Designing a nanobody against prefoldin subunit 4

Target, prefoldin subunit 4: MAAQKSKIASEIDDTNIRLEDQQQINTFARKNAKMTELKDEIAEKKKDLQNLEDASDDLLMVDDESELIPYKVGEVFVNLTVEETQEFISKAKEQIEAEIKSNEAQCNEIKELLDSLKVKLYAKFGKNINLEADEE

Starting nanobody binder, numbered sequentially along its chain: QVQLQESGGGLVQPGGSLRLSCAASGDTDTIFLMGWYRQSPGKQRELVATITDTGKKRHVYSVKGRFTISRENAKNAWYLQMNSLKPEDTGVYYCHALLITLRSSWGQGTQVTVSS

Here is the predicted structure of the unmutated complex.
């Protein structure tokens, strides 16, 4: 994030920079950093979904449905039945899926903004700036 | 993010009663399970009672019949009614929320002292 912002700033001829140009460059850097953050969050949440699926599968191996399953929260445990644990997992998966969808929507909005800013900044500064991120 | 604040602790004689309150704020719709825990000096924090988002209650054996966990839906508040208090019930009582975001929250605790 800081490195991307620094690259953009170092490539620009100061004698022709307007306030509006500086604002657009700063917006580009800030939004690009936000998109990276959102993608990292999506990846982490997808790992959480897989862990929840694995936990749900592991619960199929429990023969005694009346057995209380300890779930560690920080330094303590809470006890849930198999049924309560499956319900918790189901609700947690729905919540995390909704959060992923929200983050993906934000990424799409940011991509549209970044594409628009690229057109404007490349038109103004040409090859004197590098706005291409290698993130895929 | 959920913030929890306990209240209602105090000094009471054996056989007396107290009602602890836990007020929740923030993303309270994400609370799956609320619990009351207690910690006596020199001991680990232990579970006392839980209530699920559907209202199913559980109490540990040592407090069953004396303590009752409950919820007031309209105020995002949970309670622990403690009757027939004994000196061994002395400790700091904490409320705890297990969230469907895979996070949890603790209150700061409220002191309960049962002494003659």
């Amino acid at each position: 994030m800081a490195a991307q912002k620094s690259k953009i700033a170092s490539e620009i001829d100061d004698t022709n920079i307007r306030l509006e140009d500086q604002q657009q460059i700063n917006t580009f850097a800030r939004k690009n950093a936000k998109m990276t953050e959102l993608k990292d969050e999506i990846a982490e949440k997808k790992k959480d979904l897989q862990n929840l699926e694995d936990a749900s599968d592991d619960l199929l191996m429990v023969d005694d449905e009346s057995e209380l399953i300890p779930y560690k929260v920080g330094e303590v445990f809470v006890n849930l039945t198999v049924e309560e644990t499956q319900e918790f997992i189901s609700k947690a998966k729905e919540q995390i899926e909704a959060e992923i969808k929200s983050n993906e929507a934000q990424c799409n909005e940011i991509k549209e903004l970044l594409d628009s800013l690229k057109v404007k900044l490349y038109a103004k500064f040409g090859k004197n700036i590098n706005l291409e991120a290698d993130e895929e | 993010q959920v913030q929890l604040q306990e209240s209602g602790g105090g000094l009471v004689q054996p056989g007396g009663s107290l009602r602890l309150s836990c007020a929740a704020s923030g993303d309270t719709d994400t609370i799956f399970l609320m619990g009351w825990y207690r910690q006596s000096p020199g001991k680990q924090r232990e579970l006392v009672a839980t209530i699920t988002d559907t209202g199913k209650k559980r109490h540990v054996y040592s407090v069953k019949g004396r303590f009752t966990i409950s919820r007031e839906n309209a105020k995002n508040a949970w309670y622990l009614q403690m009757n027939s208090l004994k000196p061994e019930d002395t400790g700091v009582y904490y409320c705890h929320a297990l969230l469907i975001t895979l996070r949890s929250s603790w209150g700061q605790g409220t002191q309960v002292t049962v002494s003659s």

All structures and outcomes here were computed, and none was measured in an experiment.

1. The mutant D53L/T101N/S104Y, set against the starting design as incumbent, was predicted to be far worse. In the incumbent, binder D53 in CDR2 formed a salt bridge with target K91, while T101 and S104 in CDR3 lay against target Q95 and V73. The mutant could not be placed reliably on the target. Leucine could not have kept the salt bridge, but with three mutations made together, no single one could be blamed.

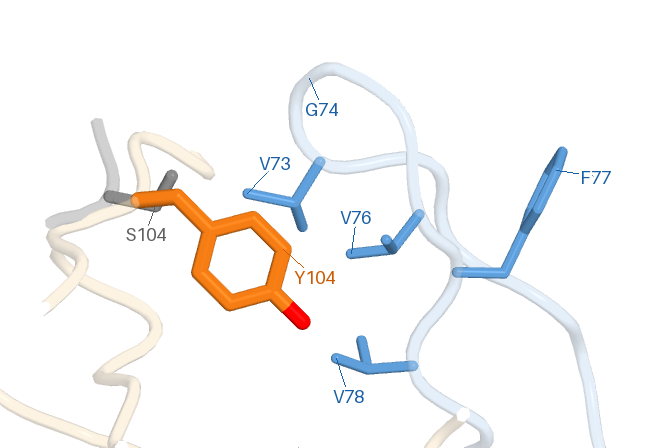
S104Y laid onto the earlier design's pose near target V73, G74 and V76, with the old side chain gray, the new one orange and target residues blue. Each close-up shows one of several predicted models, with close polar atoms joined by dashes; the discussion ignores those that don't recur across predictions.

2. Next came H96K/L99I/S104M, which was predicted to bind far more weakly than the incumbent. All three positions were in CDR3, where binder H96 and S104 had touched target V73, and L99 had only grazed target F88. No dependable binding mode emerged. A lysine charge beside a valine may have been unfavorable, though its effect was not isolated.

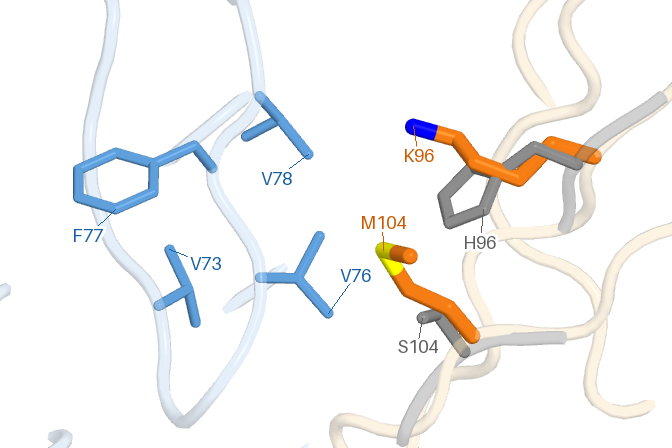
S104M and H96K with target V73, V76, F77 and V78.

3. F32H left the binder's predicted hold on the target far looser than the incumbent's. Binder F32 in CDR1 had rested against target L80 and the helix residues E87, F88 and K91. With histidine, the placement became uncertain. The smaller, more polar ring was probably a poor partner for leucine, phenylalanine and the carbon stems of the charged side chains.

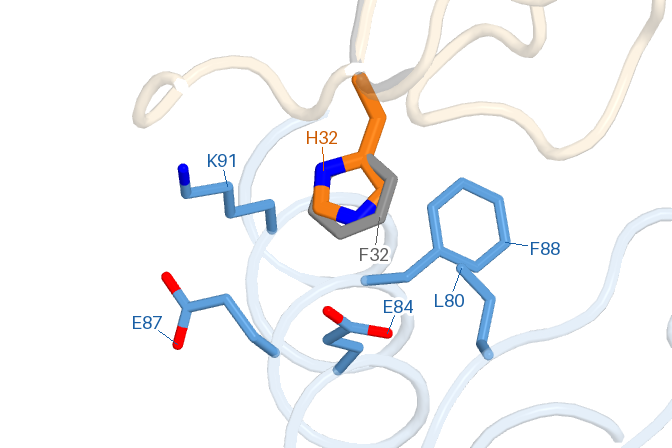
F32H laid onto the earlier design's pose, with target L80, E87, F88 and K91.

4. For T52R against the incumbent, the prediction was far worse. Binder T52 in CDR2 had only brushed target E84. Arginine might have paired with that glutamate, yet the mutant had no trustworthy pose. The old contact did not explain so large a loss, although there may have been too little room for a long side chain.

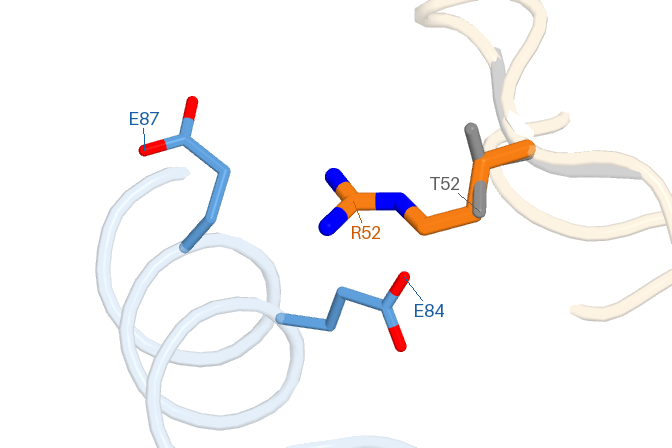
T52R laid onto the earlier design's pose, with target E84 and E87.

5. The L98E mutant was expected to bind far more weakly than the incumbent. Binder L98 in CDR3 had sat against target V73 and F88, bridging a strand and a helix, and the mutant could not be docked with confidence. Burying a carboxylate among nonpolar groups strips it of water without supplying a partner, which was the likely cost here.

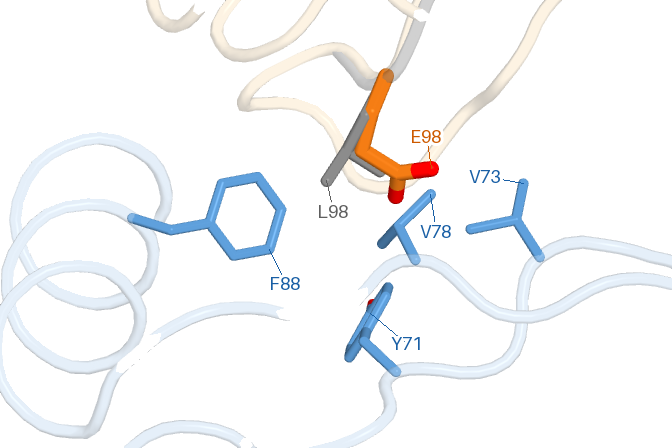
L98E laid onto the earlier design's pose, with target V73, V78 and F88.

6. D53L on its own left the predicted hold looser than the incumbent's. The salt bridge from binder D53 to target K91 disappeared, and leucine found no steady contact in its place. Binder T101 also lost its contact with target Q95. The charge pair therefore appeared useful, although removing it cost less than the triple mutation in mutant 1.

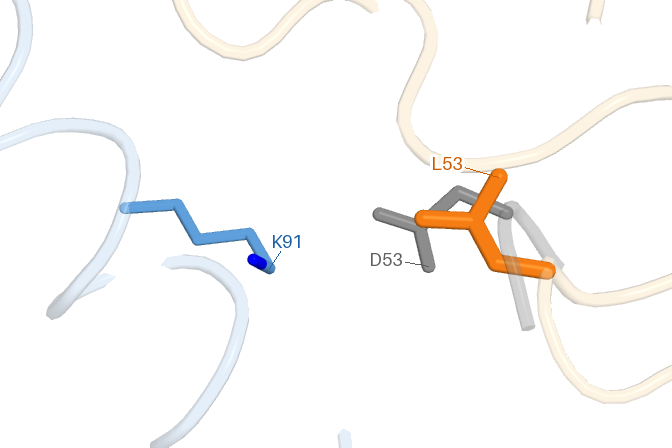
D53L with target K91.

7. I100L, compared with the incumbent, was predicted to be better. Binder I100 in CDR3 had lain along target F88, K91 and Q95, and leucine kept these contacts while also reaching A92. Elsewhere, binder K56 settled against target E84, and T101 drew away from target Q95. Leucine branches one carbon farther from the backbone than isoleucine, which may have fitted this helix face more closely. This mutant became the incumbent.

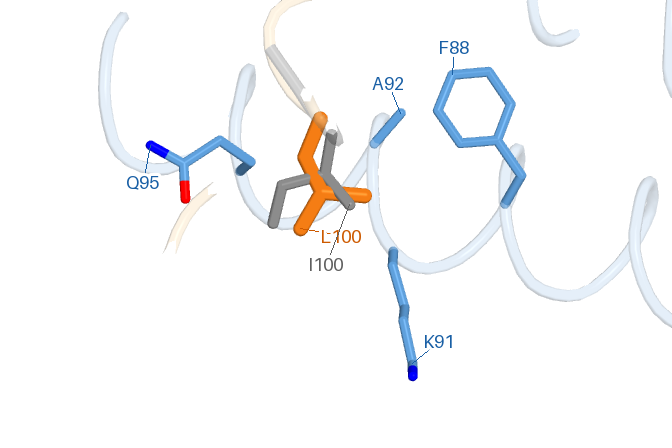
I100L with target F88, K91, A92 and Q95.

8. Then came L102G, with predicted binding far weaker than that of the new incumbent. Binder L102 in CDR3 had nestled among target D48, L52, F88 and I96, and without its side chain no reliable pose remained. Glycine presumably left this largely hydrophobic site empty, and may also have made the loop more flexible.

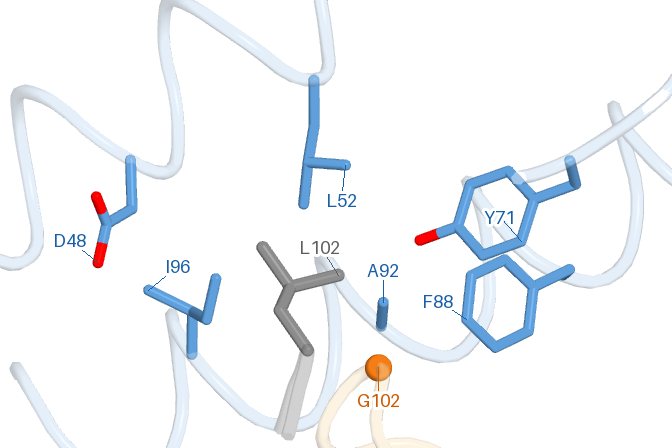
L102G with target D48, L52, F88 and I96.

9. K56R left the predicted hold about where the incumbent had it. Binder K56 in CDR2 had leaned on target E84 and formed a salt bridge with it. Arginine bridged to both E83 and E84 but no longer lay as closely against E84. Either positive side chain seemed to suit this acidic patch, and the extra charge pair brought no clear gain. The mutation was not kept at this stage.

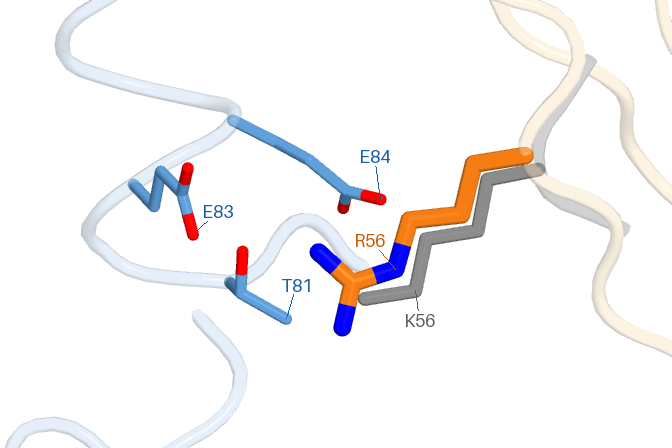
K56R with target T81, E83 and E84.

10. The mutant L98F/L99S/L100I was computed to be far worse than the incumbent. In CDR3, binder L98 had contacted target V73 and F88, L99 had skimmed F88, and L100 had covered the helix from F88 to Q95. The mutant's position on the target was unresolved. Isoleucine at 100 had been compatible with a pose in the starting design, so suspicion fell mainly on the bulkier F98, the polar S99 or the combination.

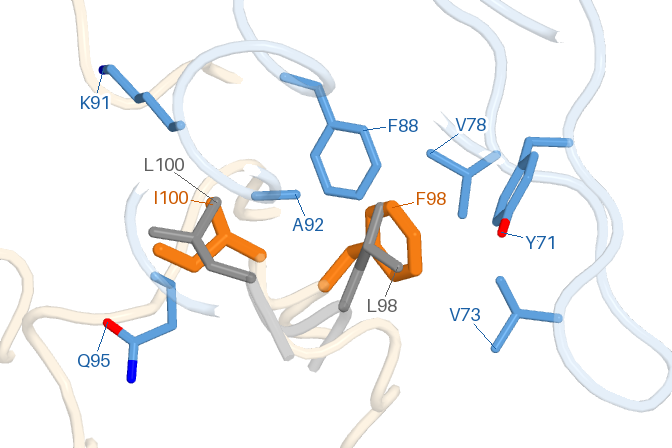
L100I and L98F with target V73, V78, F88, K91, A92 and Q95.

11. With F32H/L100M/L102F, predicted binding was far weaker than the incumbent's. Binder F32, L100 and L102 had all touched target F88, and changing them together left no credible binding mode. F32H had been very damaging alone in mutant 3, so this result said little about methionine at 100 or phenylalanine at 102.

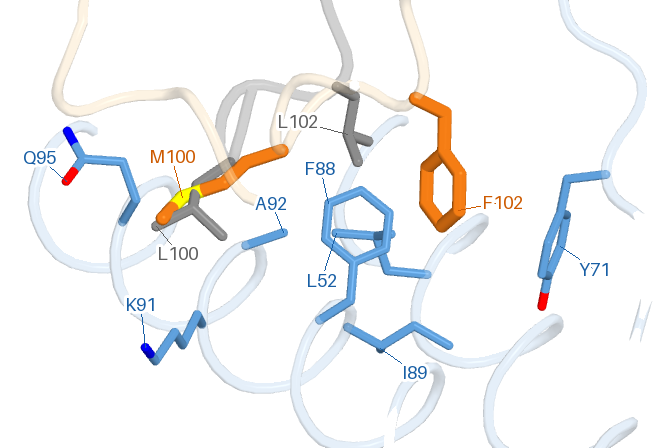
L102F and L100M with target L52, F88, K91, A92 and Q95.

12. T30L left the predicted hold essentially unchanged from the incumbent's. Binder T30 in CDR1 had been at the fringe of target Q95, and leucine made fuller contact with it. Covering a polar residue at the edge of the interface apparently earned little, and the incumbent stayed.

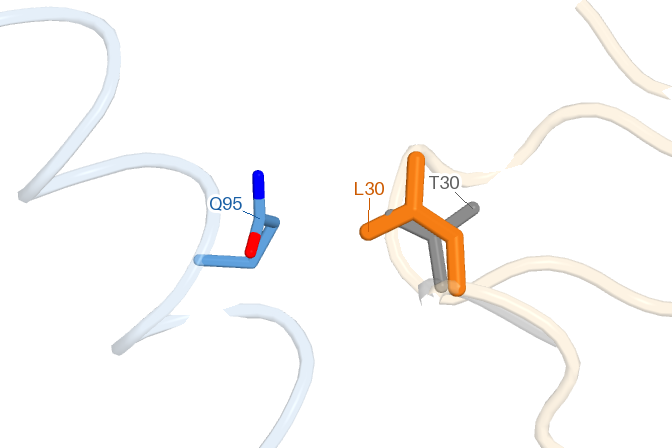
T30L with target Q95.

13. For T101K against the incumbent, the prediction was worse. Binder T101 in CDR3 had made only glancing contact with target Q95 and E99, whereas lysine lay against E99 and formed a salt bridge with it. These contacts did not explain the loss. Exposed salt bridges often yield little, because both charges are already well solvated.

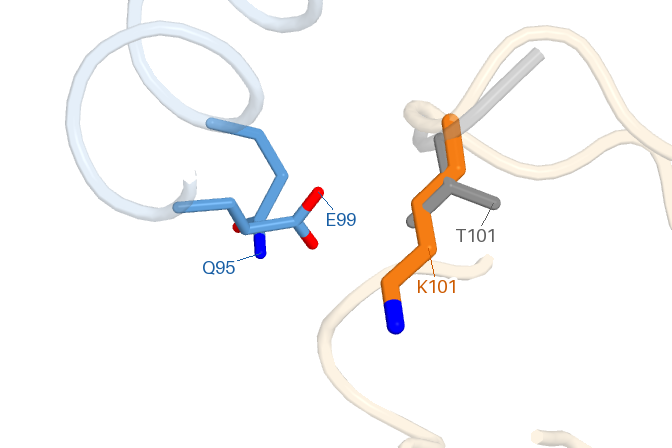
T101K with target Q95 and E99.

14. The K56R/R58H/S104H mutant was predicted to bind more tightly than the incumbent. In CDR2, binder R56 extended the salt bridging from target E84 to E83 and E87 as well. Binder H58 traded arginine's salt bridge with E84 for a hydrogen bond and lay against target L68 and E84. In CDR3, where S104 had simply touched target V73, histidine hydrogen-bonded to the V73 backbone and contacted both V73 and V76. Binder L33, L47 and T52 also gained contacts, with target L80, N79 and E84 respectively. Since K56R alone had been neutral, the gain probably needed one or both histidines, whose rings offer both a flat surface and hydrogen bonding. All three mutations were carried into the new incumbent.

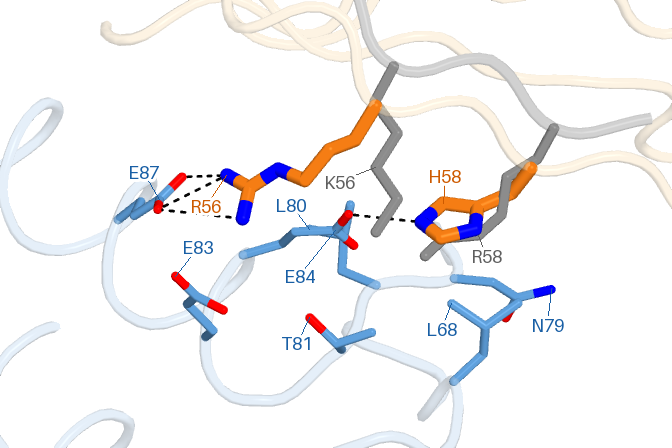
R58H and K56R with target L68, E83, E84 and E87.

15. H58V/L100V/H104Y left the predicted hold far looser than the incumbent's. Binder V58 made no steady contact where histidine had engaged target L68 and E84, while V100 reached the same target residues as leucine had. Binder Y104 touched target V73 and G74 but lost the backbone hydrogen bond and the V76 contact. Among other shifts, binder Y37 lost its hydrogen bond to the target F77 backbone, and R56 gained one to the N79 backbone. Losing both histidines' hydrogen bonds may have mattered, but the mutations could not be judged separately.

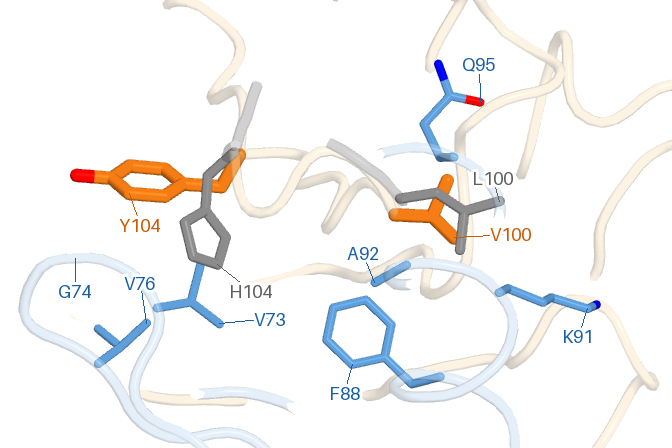
L100V and H104Y with target V73, G74, V76, F88, K91, A92 and Q95.

16. H96E, set against the incumbent, was predicted to be worse. Binder H96 in CDR3 had only lightly touched target V76 and V78, and glutamate made no lasting contact. Binder R103 gained a salt bridge with target D48, but the Y37 hydrogen bond to target F77 was lost, as were the close contacts of binder L47 with target N79 and binder H58 with target E84. A charge beside the nonpolar strand may have shifted the binder, an inference also consistent with H96K in mutant 2.

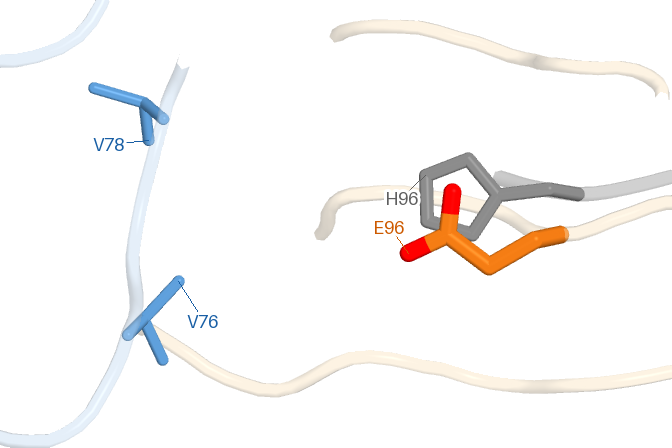
H96E with target V76 and V78.

17. The L98Y mutant was expected to bind far more weakly than the incumbent. Binder L98 had fitted among target V73, V78 and F88, and tyrosine kept V73 and F88 but lost V78. Binder F32, L33 and Y37 also lost their interactions with target K91, L80 and the F77 backbone, respectively. The larger ring probably wedged the surfaces apart. Together with the glutamate and phenylalanine mutants, this suggested a site selective for both size and nonpolar character.

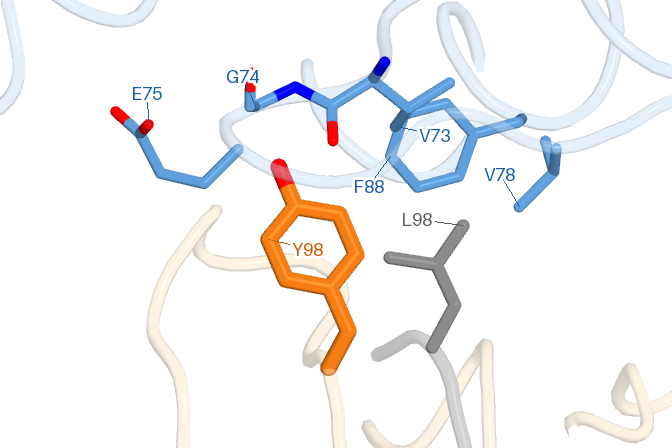
L98Y with target V73, V78 and F88.

18. L100G left the predicted hold far looser than the incumbent's. Binder L100 had covered target F88, K91, A92 and Q95, whereas glycine only skimmed F88, A92 and Q95. Binder T52 also lost its contact with target E84. The helix face evidently needed a hydrophobic side chain over it, and the flexibility of glycine may have added to the loss.

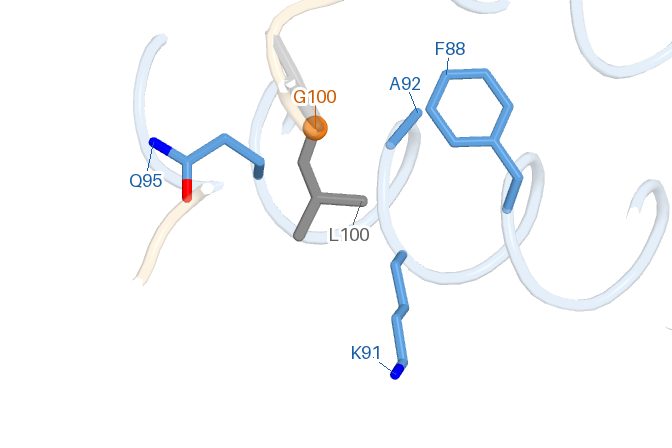
L100G with target F88, K91, A92 and Q95.

The best design overall was mutant 14, which carried K56R, R58H, I100L and S104H. It was predicted to bind far better than the starting design, with a confidently modelled interface.

Final binder: QVQLQESGGGLVQPGGSLRLSCAASGDTDTIFLMGWYRQSPGKQRELVATITDTGRKHHVYSVKGRFTISRENAKNAWYLQMNSLKPEDTGVYYCHALLLTLRHSWGQGTQVTVSS

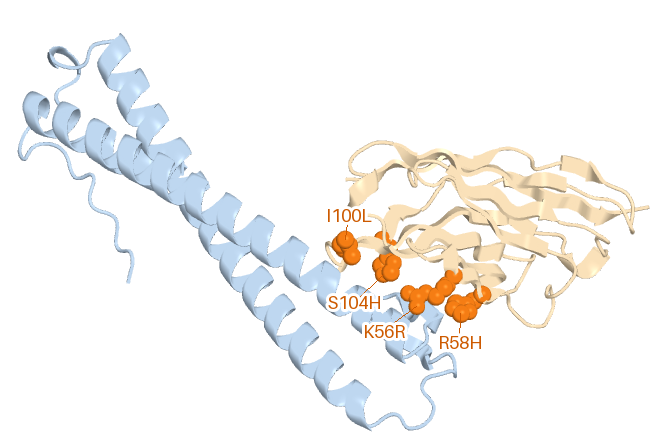
The whole final complex, with the target pale blue, the binder pale orange and the side chains that differ from the start as orange spheres.

The predictions favored, above all, close hydrophobic contact around target F88, supplied by phenylalanine at binder position 32 and leucines at 98, 100 and 102. Position 98 also met target V73 and V78, position 100 followed the helix through A92 to Q95, and position 102 reached L52 and I96. The changes to avoid were histidine at 32, glutamate or tyrosine at 98, and glycine at 100 or 102.

Around this core, the predictions favored aspartate at binder 53 opposite target K91, and a positive side chain at 56 facing the acidic patch around target E84. Histidines at 58 and 104 were favored as part of a combination with R56, hydrogen-bonding to target E84 and the V73 backbone. Binder L33, Y37, L47 and W106 lined the target strand from V76 to L80, and the Y37 backbone hydrogen bond to F77 was missing from several weaker mutants. Arginine at binder 52, glutamate at 96 and lysine at 101 were all disfavored, so a nearby opposite charge or a new salt bridge was not enough to improve predicted binding.